Mutating a nanobody against a RelE/ParE family toxin

The target is a type II toxin-antitoxin system RelE/ParE family toxin from Gammaproteobacteria: MCAEKTEQQEVDVYMSRRFEKYFDSLTEPEQKEVDEQIELIMDNPEIGEKKKGDLDFLRVHKFRMNNQQYLLAYSWVEQKVKIYLLSMGSHENFYDDQKRHRKADLRLIS

The starting binder is a nanobody, numbered sequentially along its chain: QVQLQESGGGLVQPGGSLRLSCAASGSDLSNYVFGWYRQDPGKGRELVALIYSNGGKAYAGSVKGRFTISRDNAKNTVYLEMSSLKPEDTAVYYCNARDSRSISEDDSFWGQGTQVTVSS

Computed backbone of the complex, before any changes:
Amino acid sequence: MCAEKTEQQEVDVYMSRRFEKYFDSLTEPEQKEVDEQIELIMDNPEIGEKKKGDLDFLRVHKFRMNNQQYLLAYSWVEQKVKIYLLSMGSHENFYDDQKRHRKADLRLIS
Amino acid sequence: QVQLQESGGGLVQPGGSLRLSCAASGSDLSNYVFGWYRQDPGKGRELVALIYSNGGKAYAGSVKGRFTISRDNAKNTVYLEMSSLKPEDTAVYYCNARDSRSISEDDSFWGQGTQVTVSS
Repeated sequence: MCAEKTEQQEVDVYMSRRFEKYFDSLTEPEQKEVDEQIELIMDNPEIGEKKKGDLDFLRVHKFRMNNQQYLLAYSWVEQKVKIYLLSMGSHENFYDDQKRHRKADLRLIS
Repeated sequence: QVQLQESGGGLVQPGGSLRLSCAASGSDLSNYVFGWYRQDPGKGRELVALIYSNGGKAYAGSVKGRFTISRDNAKNTVYLEMSSLKPEDTAVYYCNARDSRSISEDDSFWGQGTQVTVSS
């Protein structure tokens, strides 16, 4: 990467409190893996599958870590050029948890 | 391998501002993710902000709109500009560097910390 050009597109990322707590609970190797996934999302904010219905503000990025599939729920707010990292977890009960936090998440991203 | 030295902490009144600096030394830091963490007495460290090698920045929700992380590659220095400070921002602030491309735990480095106190 050329030193004279520090960035092509500036995308700011904000974390929900529950994403922060989940991230802080990970081991350092796991945090490095999640860092890499966050960088992928920053490079292509539409990489996650856009959800429908009650959760239509979400995209979900799937990746593997520790031989398990993880889900990362985020919102891409194009007008602000901002990504909101909302939650991470396994497939089990993941979407019910996102529905439970819908109101708070919509307030955060507004 | 990587040495980190924080500075810029101090005592400030609520609503005030501070700028923290993290001077980094090491030969090739281009792939490193730098971060600011903070720790209250008796609690674990919590993330405040990250700056990625591609220039992307991430912030904890509690500091949204108040803190800004930046990086000066010519000086090998990472900054945390803190504004609208609140008593709950009182903590020891730590700089962290880690290689986002390495799976080794040995590539994660911490500074010694700088105290920020927000008190009326």

Every structure and every effect on binding described here is computed, not measured.

What happens with Y52→S, in the binder's CDR2?

Prediction: Binding is reduced. In the starting design, Y52 hydrogen bonds to the target's D35 and packs against D35, I38, E39 and M42. With serine, the model cannot place the binder reliably. Serine keeps a hydroxyl but loses the ring, so it probably leaves this stretch of target helix uncovered. The starting design remains the incumbent, the one to beat.

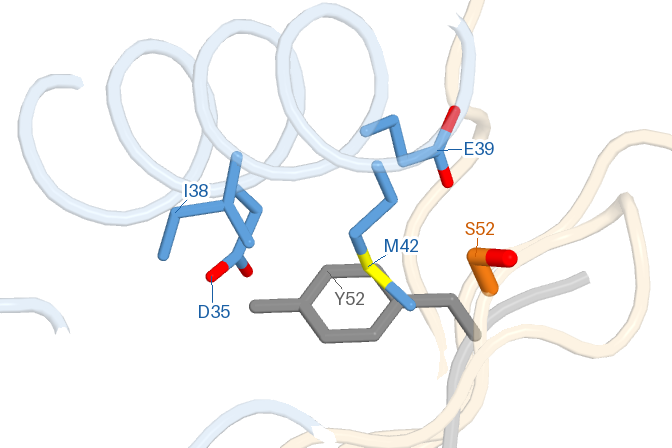
Y52→S beside target residues D35, I38, E39 and M42, with the old side chain in gray, the new one in orange and the target's residues in blue. In every panel, a dashed line is a polar contact in that particular model; the discussion ignores those that don't recur across predictions.

How does the binder fare with L50→Y, also in CDR2?

Prediction: This candidate ranks worse and is dropped. L50 only grazes the target's M15 and D35, and the tyrosine version has no dependable docked structure. Light contact need not mean spare room, and the larger, stiffer side chain may crowd its neighbors.

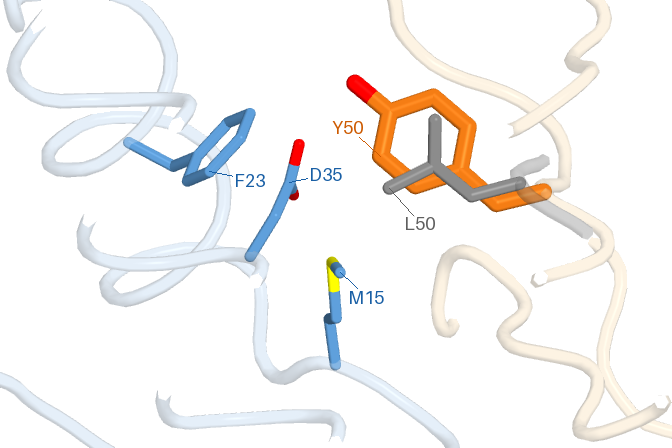
L50→Y with target residues M15, F23 and D35.

What does Y52→D do in CDR2?

Prediction: It is expected to hurt badly, so tyrosine stays. The binding geometry becomes uncertain, as it does with serine. Aspartate gives up the ring that covers the target's I38 and M42, and it also brings a negative charge toward D35 and E39. That likely repulsion would explain why the penalty is large here.

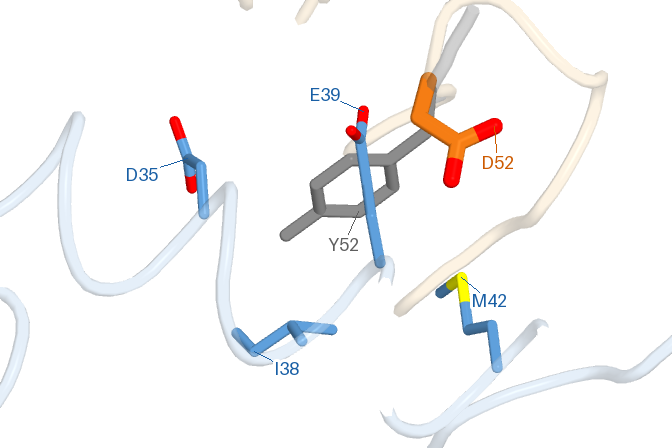
Y52→D, laid onto the earlier design's pose, with target residues D35, I38, E39 and M42.

Moving to the binder's CDR3, what is the effect of R98→I?

Prediction: The mutation is computed to be strongly unfavorable and is set aside. R98 forms a salt bridge with the target's D35 and lies against K32. Isoleucine has neither the charge nor the reach of arginine, which may be why no convincing complex emerges.

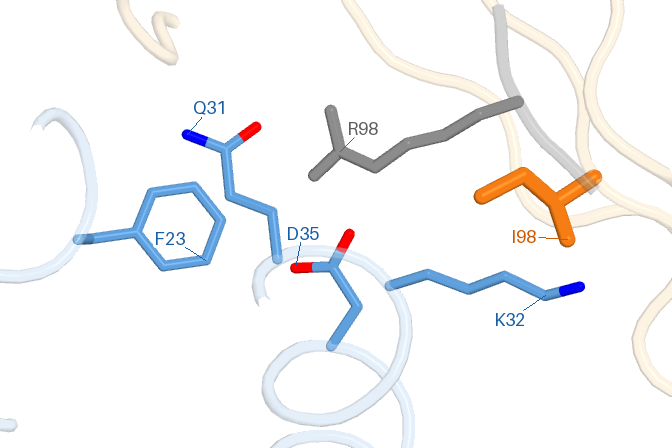
R98→I with target residues F23, Q31, K32 and D35.

And K57→T, back in CDR2?

Prediction: The candidate comes out behind, and lysine is retained. K57 makes a salt bridge with the target's E10, while its backbone hydrogen bonds to the backbone of V13, on a target strand. Threonine could in principle keep the backbone bond, but it cannot form the salt bridge. The variant's placement is too uncertain to show which interaction suffers.

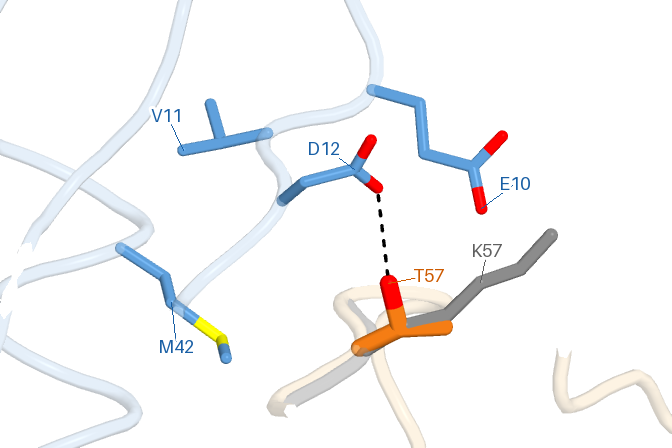
K57→T with target residues E10, V11, D12 and M42.

What comes of I103→Y in CDR3?

Prediction: Binding is essentially unchanged, and the incumbent stands. I103 just brushes the target's P29 and K32, and tyrosine finds no lasting contact at all. The position seems to lie at the fringe of the interface, where an aromatic ring has little to rest on.

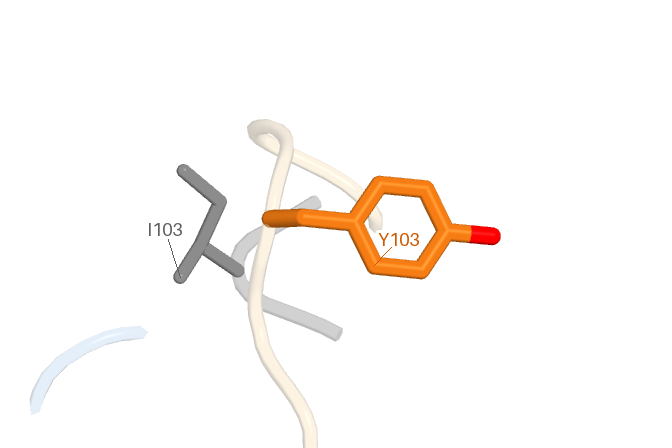
I103→Y, with no target residue close enough to be drawn.

How about D107→G, further along CDR3?

Prediction: This mutation is expected to help, and the candidate becomes the incumbent. D107 makes only glancing contact with the target's K32, and G107 is similarly faint against E28 and K32, so the contacts do not explain the gain. Removing a negative charge near E28 could contribute, as could the extra backbone freedom of glycine.

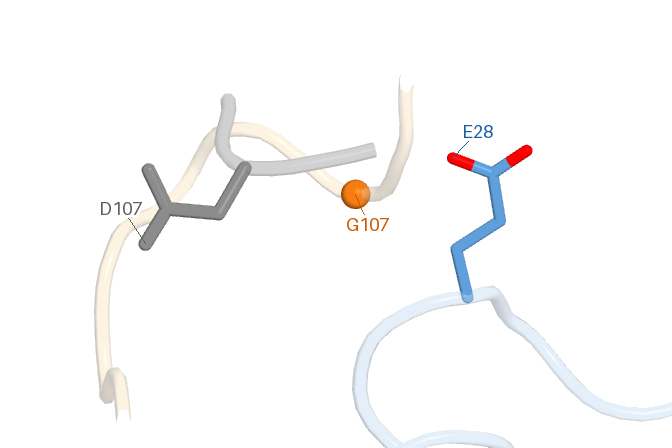
D107→G, with the old binder laid onto the new pose, beside target residue E28.

With G107 in place, what does R98→D do in CDR3?

Prediction: The candidate ranks far worse, so arginine stays. The mutation replaces the positive partner of the target's D35 with another negative group, and the model no longer settles on a binding mode. An attraction has probably become a repulsion, although isoleucine suggests that simply losing arginine is already costly.

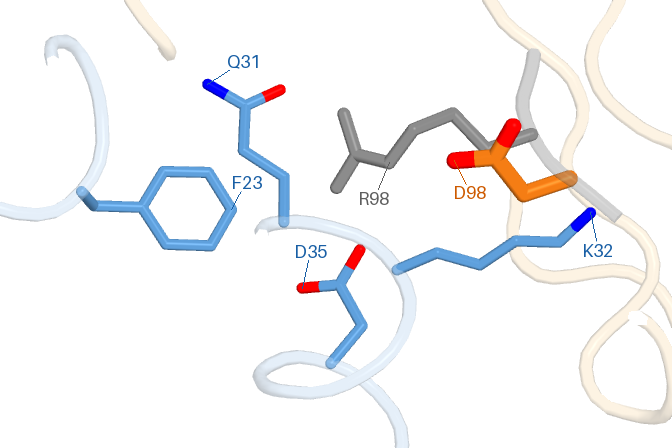
R98→D with target residues F23, Q31, K32 and D35.

What about S53→G in CDR2?

Prediction: The two designs come out about level, and serine is kept. S53 hydrogen bonds to the target's E39, and glycine still bonds to E39 through its backbone. The main chain appears able to serve this acidic residue, which would make the serine side chain dispensable.

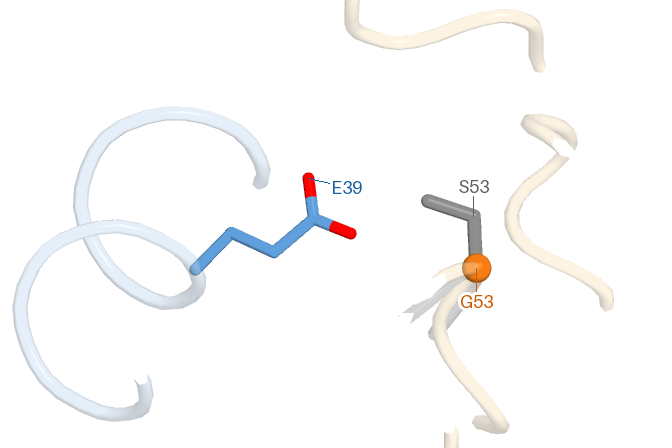
S53→G with target residue E39.

How does S100→L play out in CDR3?

Prediction: Binding is improved, and this candidate takes over as the incumbent. S100 hardly reaches the target's E36 and E39, whereas leucine packs against D35 and E36. The binder's R98 also gains a hydrogen bond and packing with the target's Q31. Acidic side chains have carbon stems that a nonpolar group can lean on, and leucine may use these to steady the loop against the helix.

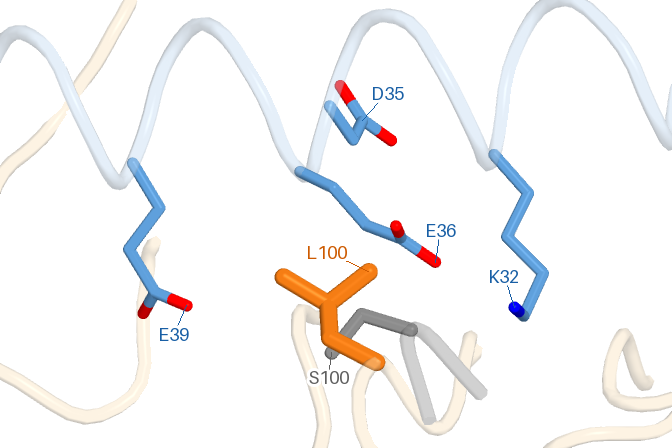
S100→L with target residues K32, D35, E36 and E39.

What follows from A58→D in the binder's CDR2?

Prediction: It comes out far behind and is discarded. A58 packs on the target's V13, between binder residues 57 and 59, whose backbones pair with the target strand. The aspartate variant cannot be docked with any certainty. Pressing a larger, charged group against valine would cost it contact with water and could disturb that pairing.

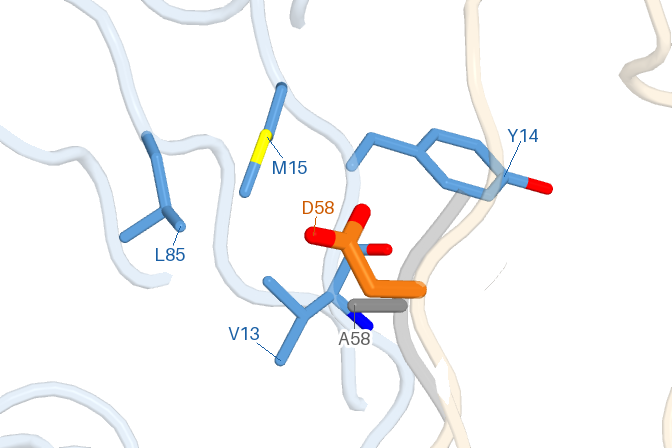
A58→D with target residues V13, Y14, M15 and L85.

What is the result of R98→N in CDR3?

Prediction: Binding is sharply reduced, and the incumbent is unchanged. By now R98 hydrogen bonds to the target's Q31, packs on Q31 and K32, and forms its salt bridge with D35. Asparagine can hydrogen bond but is short and neutral, and it yields no trustworthy complex. Nonpolar, acidic and neutral polar replacements all carry large penalties, suggesting that the site needs arginine's length, its positive charge or both.

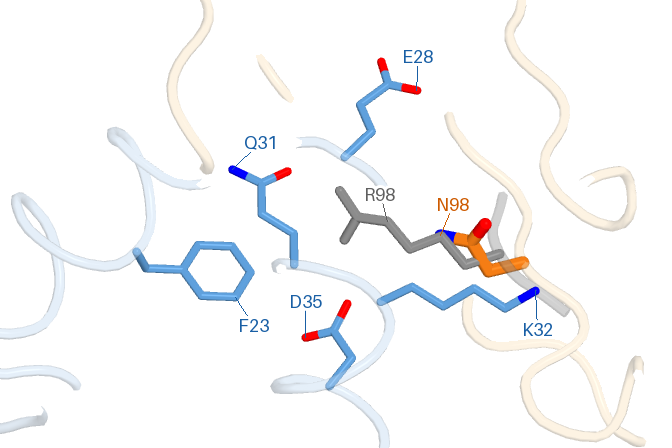
R98→N with target residues F23, E28, Q31, K32 and D35.

Where does L100→N, in CDR3, leave the binder?

Prediction: The mutation is computed to be unfavorable, so leucine carries on. Asparagine trades the packing on the target's D35 and E36 for a hydrogen bond to E39, and the binder's S104 gains a backbone hydrogen bond to K32. Meanwhile, R98 loses its hold on Q31. The new bonds apparently do not repay these losses, perhaps because exposed polar groups already bond well with water.

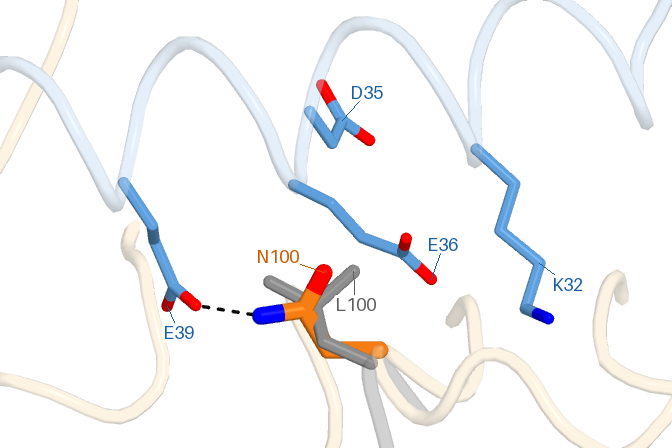
L100→N with target residues K32, D35, E36 and E39.

Next door in CDR3, what does D99→Y change?

Prediction: It is expected to hurt and is not carried forward. Aspartate and tyrosine both merely skim the target's K32, so direct contact says little. The visible difference is at the binder's R98, which again loses its hydrogen bond and packing with the target's Q31. D99 may help hold the loop in a shape that positions the arginine.

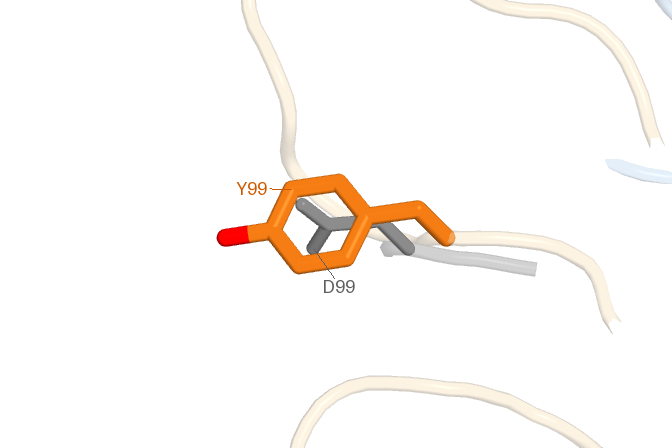
D99→Y, with no target residue close enough to be drawn.

How does Y52→F, in CDR2, compare with the incumbent?

Prediction: This candidate comes out far ahead and becomes the incumbent. Phenylalanine keeps the packing on the target's D35, I38, E39 and M42 while giving up the hydrogen bond to D35. Elsewhere, the binder's E105 stops packing on the target's P29.

Taken with the serine and aspartate results, this points to the ring as the valuable part of residue 52. The contacts alone do not account for so large a gain. One possibility is that the tyrosine hydroxyl costs more to bury than its hydrogen bond returns, or keeps the ring from its best fit.

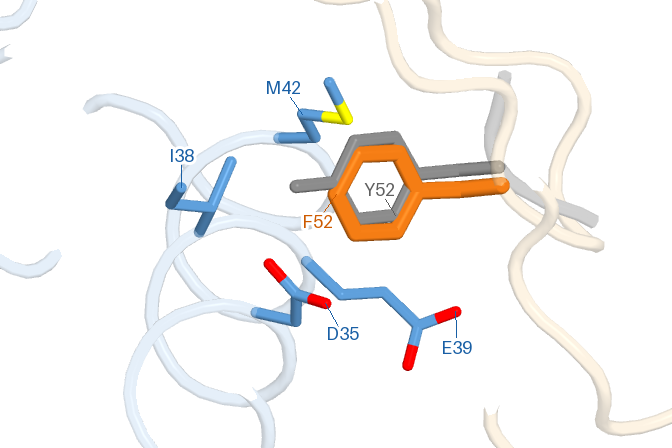
Y52→F with target residues D35, I38, E39 and M42.

With F52 in place, what does L100→E do in CDR3?

Prediction: The candidate ranks worse, and leucine is retained. L100 packs on the target's D35 in the incumbent, while glutamate instead puts a negative charge close to E39. The binder's R98 also loses its hydrogen bond to the target's Q31. The binder's N54 gains packing on E39, and its E46 no longer sits close to the like-charged D24, but these changes seem too small to compensate. Leucine outranks serine, asparagine and glutamate here, consistent with a preference for nonpolar packing.

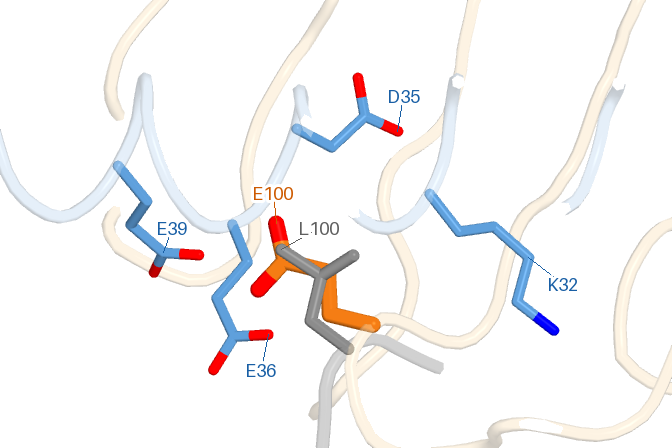
L100→E with target residues K32, D35, E36 and E39.

The best design overall carries D107→G, S100→L and Y52→F. It ranks far better than the start in predicted binding, and its interface is modelled with confidence.

Its sequence is: QVQLQESGGGLVQPGGSLRLSCAASGSDLSNYVFGWYRQDPGKGRELVALIFSNGGKAYAGSVKGRFTISRDNAKNTVYLEMSSLKPEDTAVYYCNARDLRSISEDGSFWGQGTQVTVSS

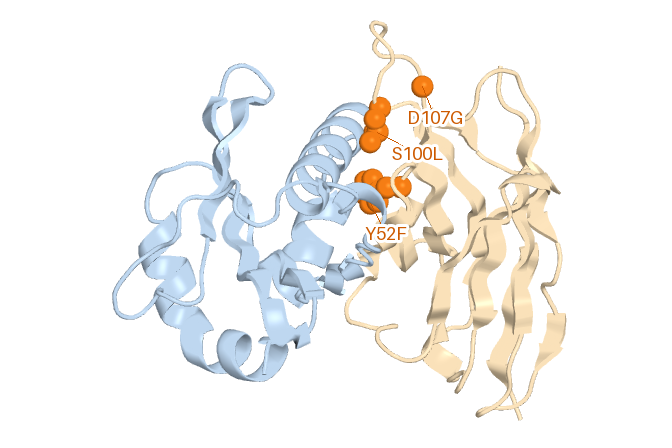
The whole final complex, with the target in pale blue, the binder in pale orange and the side chains that differ from the start as orange spheres.

So what does this target want from a binder? On the helix that runs through its Q31 to D43, the predictions favor nonpolar cover alongside a well-placed positive charge. Binder position 52 does best with phenylalanine, spread across D35, I38, E39 and M42. Position 98 favors arginine, which pairs with D35 and reaches Q31 and K32, and position 100 favors leucine resting on D35. The binder's S53 and N54 add hydrogen bonds to E39 and D43, though glycine serves about equally at 53.

Along the target strand from V13 to M15, the modelled interface relies on backbone hydrogen bonds from the binder's K57, Y59 and G61. Small, nonpolar alanine is preferred to aspartate at 58. Lysine is preferred to threonine at 57, although its salt bridge to E10 is absent from the final model. The binder's L47, A60, K64, S108 and W110 extend the contact over the target's Y14, M15, E20, F23, D24 and E28, but their side chains are untested.

The predictions argue against acidic residues at binder positions 52, 58, 98 and 100, against small side chains at 52, and against tyrosine at 50 or 99. At the fringe, they favor glycine over aspartate at 107 and show no preference between isoleucine and tyrosine at 103. Acidic as this face of the target is, they favor keeping the ring at 52, the leucine at 100 and the arginine at 98 over collecting extra hydrogen bonds.